# Mutating a nanobody against a bacterial AICARFT/IMPCHase

Our target is the formylation region of the bacterial AICARFT/IMPCHase bienzyme: MLLMKKKITKKIHRALISVFNKDGLEEIVKLLNEHKVKIISTGGTAEFIRKLKIPVTEVETITNFPAVFGGRVKTLQPQIFGGILNRRDNLDDQKEKAKHKIEDIDLVIVDLYPFAETLAKYGNEPSFAKASEGEEEIIEKIDIGGVALIRAAAKNFKDVVVIQQVFTTLP

Our starting binder is this nanobody, numbered sequentially rather than by an antibody scheme: EVQLVESGGGLVQTGGSLRLSCTASGSISKFFFMGWYRQVPGTQYELVAGIFSGGTTRYEDSVKGRFTISRDNAKNTLYLQMNSLKPEDTGMYYCAGFDLIEVYESWGQGTQVTVSS

Modelled complex:
Amino acid sequence: MLLMKKKITKKIHRALISVFNKDGLEEIVKLLNEHKVKIISTGGTAEFIRKLKIPVTEVETITNFPAVFGGRVKTLQPQIFGGILNRRDNLDDQKEKAKHKIEDIDLVIVDLYPFAETLAKYGNEPSFAKASEGEEEIIEKIDIGGVALIRAAAKNFKDVVVIQQVFTTLP
Amino acid sequence: EVQLVESGGGLVQTGGSLRLSCTASGSISKFFFMGWYRQVPGTQYELVAGIFSGGTTRYEDSVKGRFTISRDNAKNTLYLQMNSLKPEDTGMYYCAGFDLIEVYESWGQGTQVTVSS
């Protein structure tokens, strides 16, 4: 909502997309592709985009590091966060970016996992076995990487556009 | 910049219907996403219904099956058909449009919907 309230003259060349809800994603990626924006993604989001035959670069290709620990560590990498956090008008940041071959990420499109919906589902299931299974499922749905991406983009709001609030309840 | 103006709000009894309209001062075809939002007490805004440029829709769970969003690019107008209204639907409803490429958003000033028992 508020992140797009001000017109920005920044050109968008590279976007990181990681969403659980794929509704409207086809329209978004087609629009970005038509404007020659490079798309970076991972997991199910990348697979969805690839099935549309739209070019997508996997995060693992950029980091040279596979998703590990069941996917808990995939976007928490310097090449991703460096692309978001580097200040474009700061000479020291630009020197470090060049030294480590970090490419800018201009647009971040994420949603948060629907944690509240998952809790409501398991809170209403009257089974001991289901309650135990539900606790593990809830824990694995905590999206640490997505929260970190949102915070990184917000920290560098002068240089990075983040789209999270458009599709959800906004504070 | 494109200006948005909402209309169609009002007072209606439970079970009634309203149709909200959002008329734009220019082309809405450039908005990759448009939505109807309502203000929750305090400062929070909720997406009630949204529609992408290709026609894909999203709805808040509490309004699914009762509300229908649509957009008419030829008339530069966004609609929200609200059926089976409940007192919980009472609020100020805002129309918003989002341009991904120019990184720009536009909001209307809102239209009041009041659902009486």

Every structure and every gain or loss in binding here is a computed prediction, untested by experiment.

## Arg58Lys

We begin in the binder's CDR2 loop with Arg58Lys. The arginine rests against the target's Asn21, Asp23 and Phe167, and hydrogen-bonds to the Asp23 backbone.

Carrying this mutation, the nanobody is probably a weaker binder than the starting design, which remains our incumbent. The candidate has no reliable bound structure. Lysine keeps the charge, so we might infer that arginine's reach or flat, hydrogen-bonding tip matters.

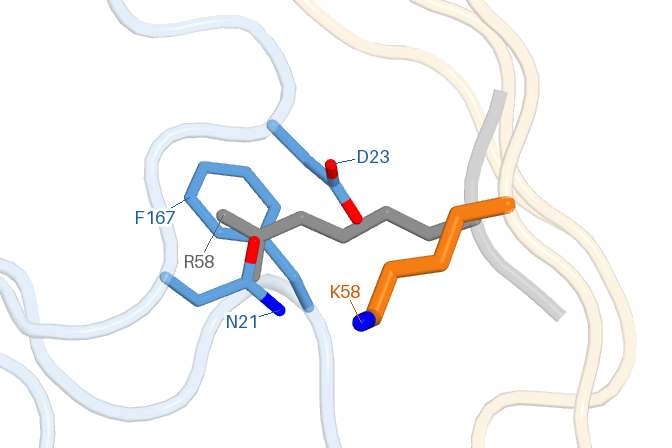
Arg58Lys, with the old side chain in gray, the new in orange, and target residues Asn21, Asp23 and Phe167 in blue. The close-ups each come from a single predicted structure, whose polar contacts are dashed; a bond that most other predictions lack is treated as absent in the text.

## Gly54Asp

In the same loop, Gly54Asp replaces a glycine that just grazes the target's Glu27.

For this binder, the mutation is predicted to hinder binding, so we keep glycine. We get no trustworthy pose, but a carboxylate so close to Glu27 could well be repelled.

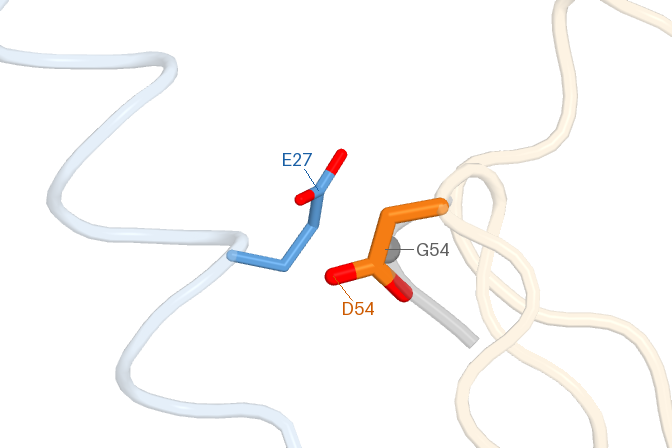
Gly54Asp beside the target's Glu27.

## Glu105Asp

Over in CDR3, Glu105Asp shortens a side chain that touches the target's Leu2, Met4 and Lys5 and hydrogen-bonds to the backbone of the latter two.

Following this mutation, the binder is expected to bind about as tightly as the incumbent, which stays. Asp105 touches only Lys5, and binder Trp107 leaves target Met1, while binder Arg58 gains a salt bridge to target Asp23. Perhaps these changes cancel, or perhaps the target's N-terminus contributes little.

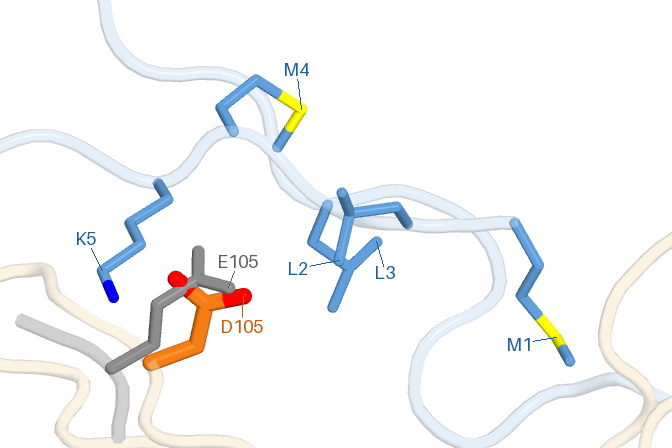
Glu105Asp with target residues Met1 through Lys5.

## Phe33Lys and Phe52Arg

Now we trade two rings for positive charges with Phe33Lys and Phe52Arg. Phe33, in CDR1, lies against the target's Val166 and Phe167. Phe52, in CDR2, touches the target's Asp23, Gly24, Glu27, Ile28 and Phe167.

Grafting both onto the incumbent greatly improves its predicted grip, and this candidate takes over. Arg52 forms salt bridges with Asp23 and Glu27, while Lys33 hydrogen-bonds to the Val166 backbone and touches target Leu170. The pose shifts: binder Phe32 and Leu47 leave Phe167, binder Tyr37 loses its bond to Val166, and binder Lys30 meets target His35, near the like-charged Lys11. Giving two acids a positive partner is a plausible explanation, though we cannot divide the credit between the mutations.

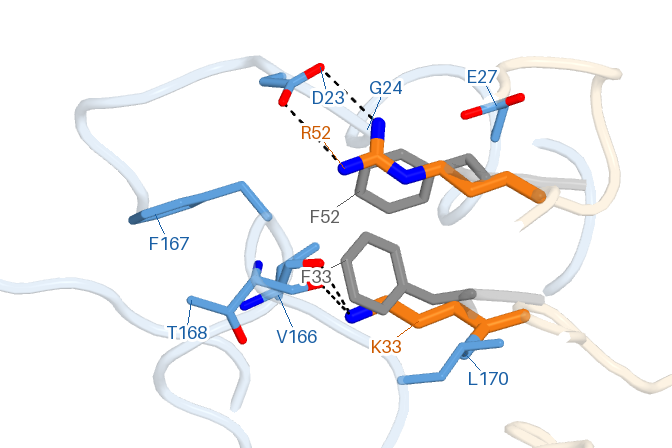
Phe52Arg and Phe33Lys among target residues including Asp23, Glu27, Val166, Phe167 and Leu170.

## Thr56Ala and Val103Leu

On that background we try Thr56Ala with Val103Leu. Thr56 hydrogen-bonds to target Glu27 through both backbone and side chain, and Val103 sits against the target's Ile12 and Val161.

With this pair, the binder is predicted to grip far worse, and we keep neither. No convincing complex emerges. Losing the threonine hydroxyl is one suspect, but this candidate cannot separate the two effects.

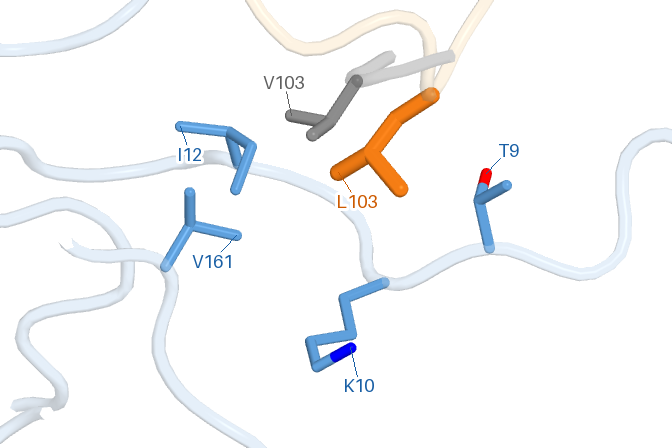
Val103Leu near the target's Thr9, Lys10, Ile12 and Val161.

## Arg52Tyr and Thr56Asn

Arg52Tyr and Thr56Asn both alter partners of target Glu27. Thr56 hydrogen-bonds to it, and Arg52 pairs with both it and target Asp23.

Carrying these mutations, the nanobody is probably a much weaker binder, so the incumbent stands. Its placement is uncertain, but neutral tyrosine cannot make salt bridges, and asparagine may not reproduce threonine's bonding geometry.

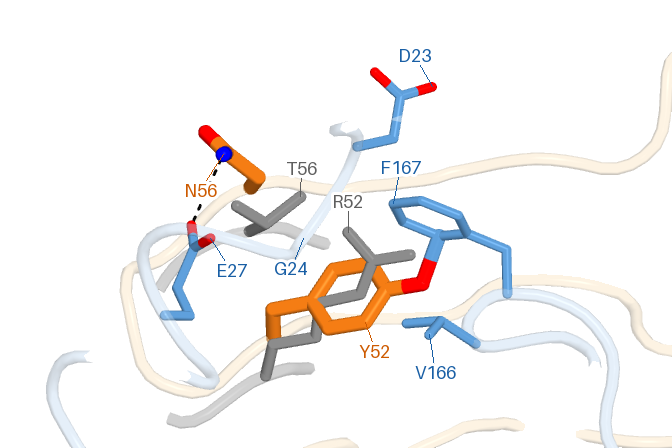
Arg52Tyr and Thr56Asn with the target's Asp23, Gly24, Glu27, Val166 and Phe167.

## Arg52Gln and Glu102Thr

Next, Arg52Gln puts an amide in place of that salt-bridging arginine. Alongside it, Glu102Thr changes a CDR3 residue that only brushes the target's Thr9, Lys10 and Lys11.

For this binder, the pair is computed to hinder binding severely, and we set it aside. There are no dependable contacts to inspect. Like the previous candidate, it removes the charge at position 52, which is suggestive, although each carries a second mutation.

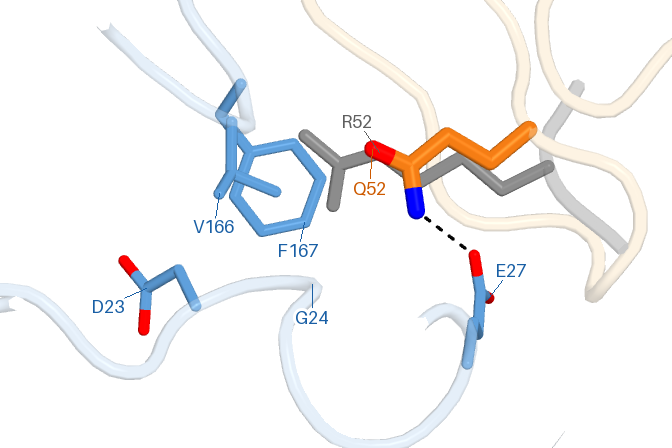
Arg52Gln with the target's Asp23, Gly24, Glu27, Val166 and Phe167.

## Phe98Met

Phe98Met swaps a CDR3 ring, which leans on target Ile163, for a flexible hydrophobic chain.

Following this mutation, the binder is expected to bind far less tightly, so phenylalanine stays. We cannot place the candidate with confidence. Since both residues are nonpolar, the likely lesson is that the ring's shape or rigidity matters.

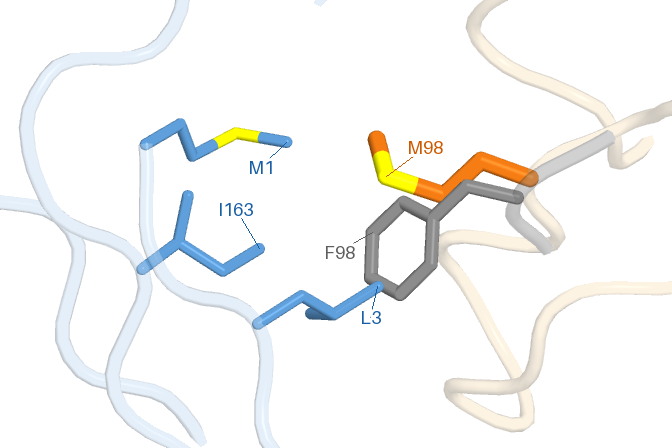
Phe98Met with the target's Met1, Leu3 and Ile163.

## Asp99Asn

Next door, Asp99Asn removes a negative charge from a binder residue with no consistent target contact.

Grafting it onto the incumbent improves the modelled grip, and we carry it forward. Asn99 has no consistent contact either, so the contacts don't explain the gain. An effect on loop shape or overall charge is possible.

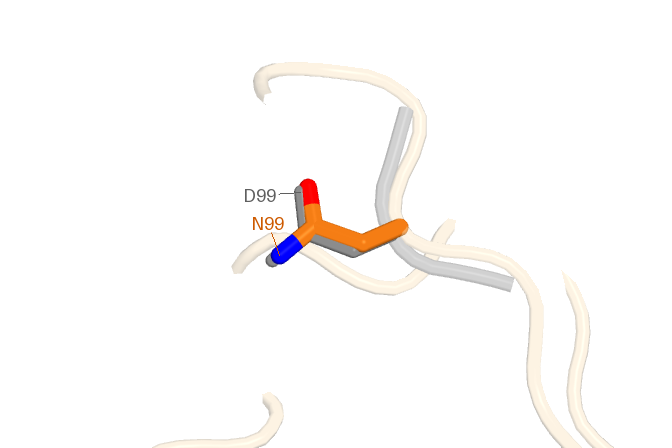
Asp99Asn, with no target residue near enough to draw.

## Phe31Gly and Glu105Phe

Here one ring goes and another arrives, with Phe31Gly and Glu105Phe. Phe31, in CDR1, hardly reaches target Leu31, while Glu105 now rests on target Pro171.

With both mutations, the binder is predicted to grip much worse, and the incumbent holds. No clear pose is available. Glycine might loosen CDR1, or the new ring might fit poorly near Pro171; we cannot tell which.

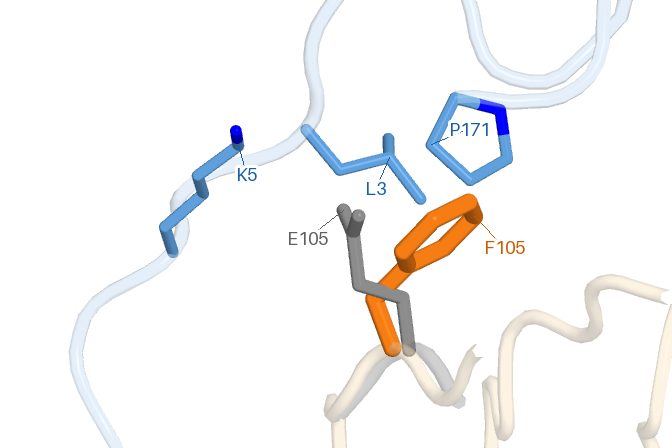
Glu105Phe laid onto the earlier design's pose, beside the target's Leu3, Lys5 and Pro171.

## Thr56Ala

Now take Thr56Ala alone, at the binder residue whose backbone and hydroxyl both bond to target Glu27.

Carrying it, the nanobody is probably a weaker binder, so we retain threonine. Ala56 loses those bonds and scarcely meets Glu27. Elsewhere, binder Tyr37 moves from target Leu170 to Pro171, and binder Glu102 picks up target Thr9. With the mutation isolated, we have better grounds to think the Glu27 bonds matter.

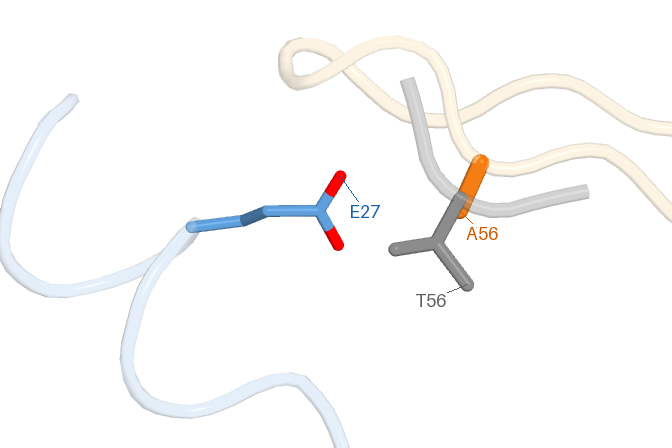
Thr56Ala beside the target's Glu27.

## Val103Leu and Glu105Asn

Val103Leu returns, this time with Glu105Asn. The valine contacts the target's Ile12 and Val161, and the glutamate lies against its Pro171.

For this binder, the pair is predicted to help binding, giving us a new incumbent. Leu103 keeps both neighbours and also reaches target Leu107, while Asn105 only skims the target's Leu3 and Pro171. Binder Tyr37 gains a hydrogen bond to the Pro171 backbone, binder Phe98 settles against that proline, and binder Lys30 is no longer close to target Lys11. Fuller hydrophobic packing may contribute, as may removing an acid near the target's C-terminus. Remember that Leu103 fared badly alongside Ala56, so context seems to count.

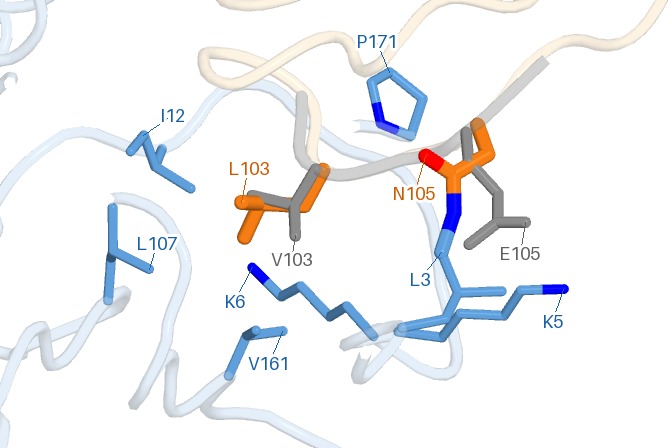
Val103Leu and Glu105Asn among target residues including Leu3, Ile12, Leu107, Val161 and Pro171.

## Ser53Asn and Ala96Asp

Ser53Asn enlarges a CDR2 residue in faint contact with the target's Glu27 and Leu31. Ala96Asp adds a charge at the base of CDR3, where alanine touches target Pro171.

Following these mutations, the binder is expected to bind less tightly, and we drop them. Asn53 gains a hydrogen bond to the Glu27 backbone, but Asp96 has no lasting target contact. Binder Lys33 loses its bonds to the target backbone at Val166 and Thr169, and binder Tyr37 loses its bond to Pro171. The aspartate may be unsettling the target's tail, outweighing the new bond.

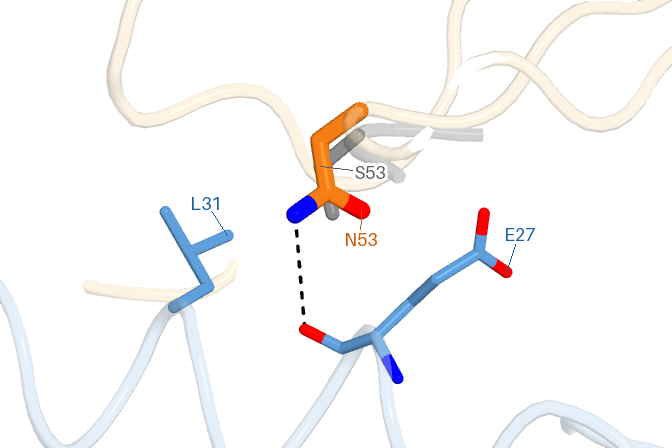
Ser53Asn with the target's Glu27 and Leu31.

## Ile101Met

Ile101Met changes a CDR3 residue nestled among the target's Lys11, Leu31, Leu32 and His35. Its backbone also hydrogen-bonds to that of target Ile12.

Grafting methionine onto the incumbent greatly loosens its predicted grip, so isoleucine stays. We have no credible structure, but a compact, beta-branched side chain may both fit this spot and steady the backbone pairing.

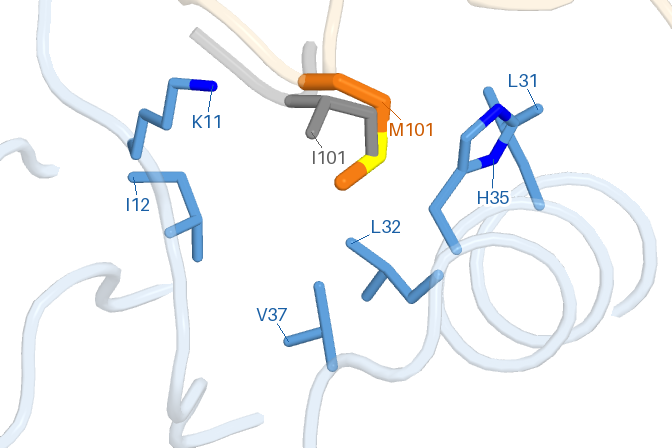
Ile101Met amid the target's Lys11, Ile12, Leu31, Leu32, His35 and Val37.

## Arg52Phe and Asn105Glu

Arg52Phe and Asn105Glu restore two starting residues. Arg52 bridges the target's Asp23 and Glu27 and now also bonds to its Phe167 backbone. Asn105 lightly touches the target's Leu3 and Pro171.

With these reversions, the binder is computed to grip worse, and the incumbent remains. Phe52 touches only Phe167, Glu105 regains its packing against Pro171, and binder Phe32 picks up target Leu31. The missing salt bridges are a likely cost, consistent with the other replacements of Arg52, though Glu105 may share the blame.

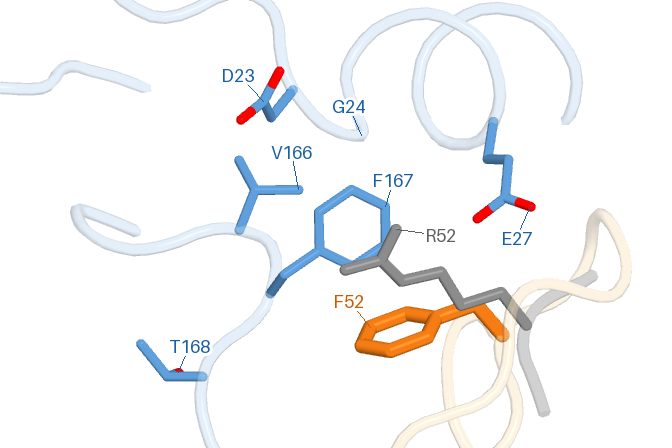
Arg52Phe with target residues including Asp23, Glu27 and Phe167.

## Lys33Phe and Leu103Val

Lys33Phe and Leu103Val are also reversions. Lys33 bonds to the target backbone at Val166 and Thr169 and lies along Thr169 and Leu170. Leu103 contacts the target's Ile12, Leu107 and Val161.

Carrying both, the nanobody is probably a weaker binder than the incumbent, which we keep. Phe33 preserves the packing without the hydrogen bonds, and Val103 falls short of Leu107. Binder Tyr37 also loses its bond to target Pro171, and binder Tyr104 leaves target Thr9. Either reversion could account for the decline.

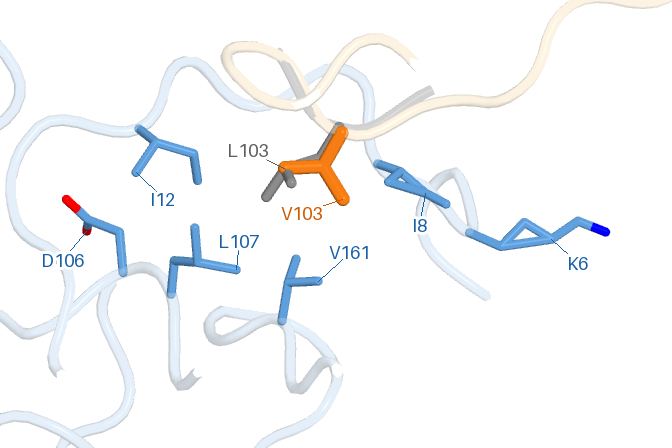
Leu103Val with target residues including Ile12, Leu107 and Val161.

## Gly50Glu and Ile101Phe

Gly50Glu and Ile101Phe both add bulk. Gly50, in CDR2, sits at the edge of contact with target Leu170. Ile101 lies among the target's Lys11, Leu31, Leu32 and His35, its backbone paired with Ile12.

For this binder, the combination is predicted to hinder binding severely, and neither mutation is kept. The bound arrangement is unresolved. Glutamate may sit badly beside a leucine, and the ring may crowd the space that isoleucine fills.

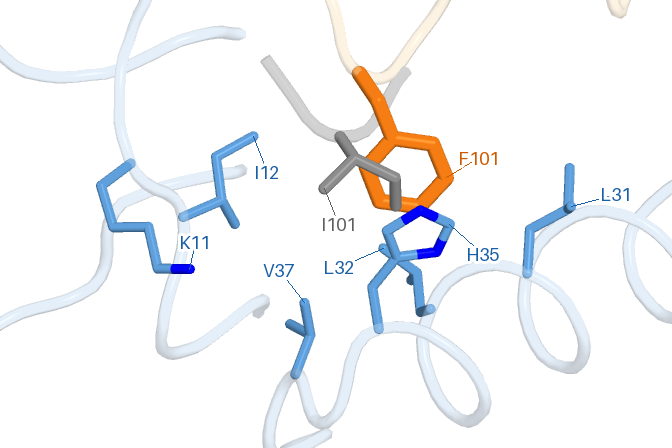
Ile101Phe amid the target's Lys11, Ile12, Leu31, Leu32, His35 and Val37.

## What this target wants from a binder

Our best design carries Phe33Lys, Phe52Arg, Asp99Asn, Val103Leu and Glu105Asn. It has a confidently modelled interface and is predicted to bind far better than the start.

Here is its sequence: EVQLVESGGGLVQTGGSLRLSCTASGSISKFFKMGWYRQVPGTQYELVAGIRSGGTTRYEDSVKGRFTISRDNAKNTLYLQMNSLKPEDTGMYYCAGFNLIELYNSWGQGTQVTVSS

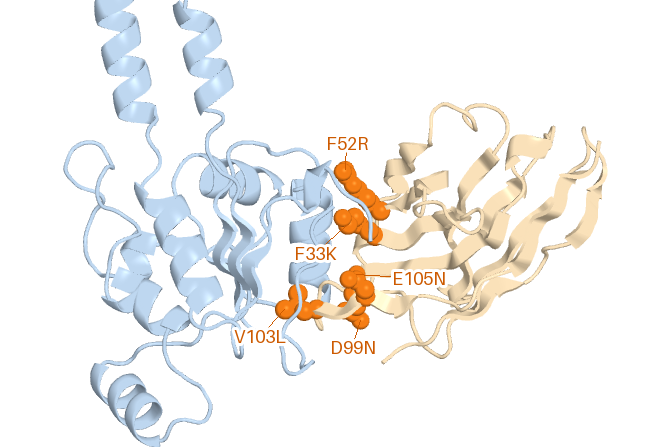
The whole final complex, with the target in pale blue, the binder in pale orange, and side chains that differ from the start as orange spheres.

First, the predictions favor positive charge and hydrogen-bond donors facing the target's Asp23 and Glu27. Binder Arg52 pairs with both acids, while Thr56 and the backbones of Gly54 and Gly55 bond to Glu27. Nearby, at binder position 58, arginine fares better than lysine.

Second, they favor closely fitting hydrophobic side chains in CDR3. Binder Leu100 and Ile101 cover the target helix around Leu31 and Leu32, Phe98 meets the target's Ile163 and Pro171, and Leu103 spans its Ile12, Leu107 and Val161. Shape appears to matter, since methionine is a poor substitute at both 98 and 101.

Third, they favor donors for the backbone of the target's tail, from Val166 to Pro171, supplied by binder Lys33, Tyr37, Arg52 and Arg58. They also prefer neutral asparagine to the original acid at binder position 99 and, in company with Leu103, at 105.

The predictions argue against acid at binder position 54, alanine at 56, and removing the charge at 52. Acids at 50 and 96, phenylalanine at 101 or 105, and glycine at 31 also deserve caution. Those last warnings, like the preferences at 33, 52 and 103, come from paired mutations, so each residue's own share remains an inference.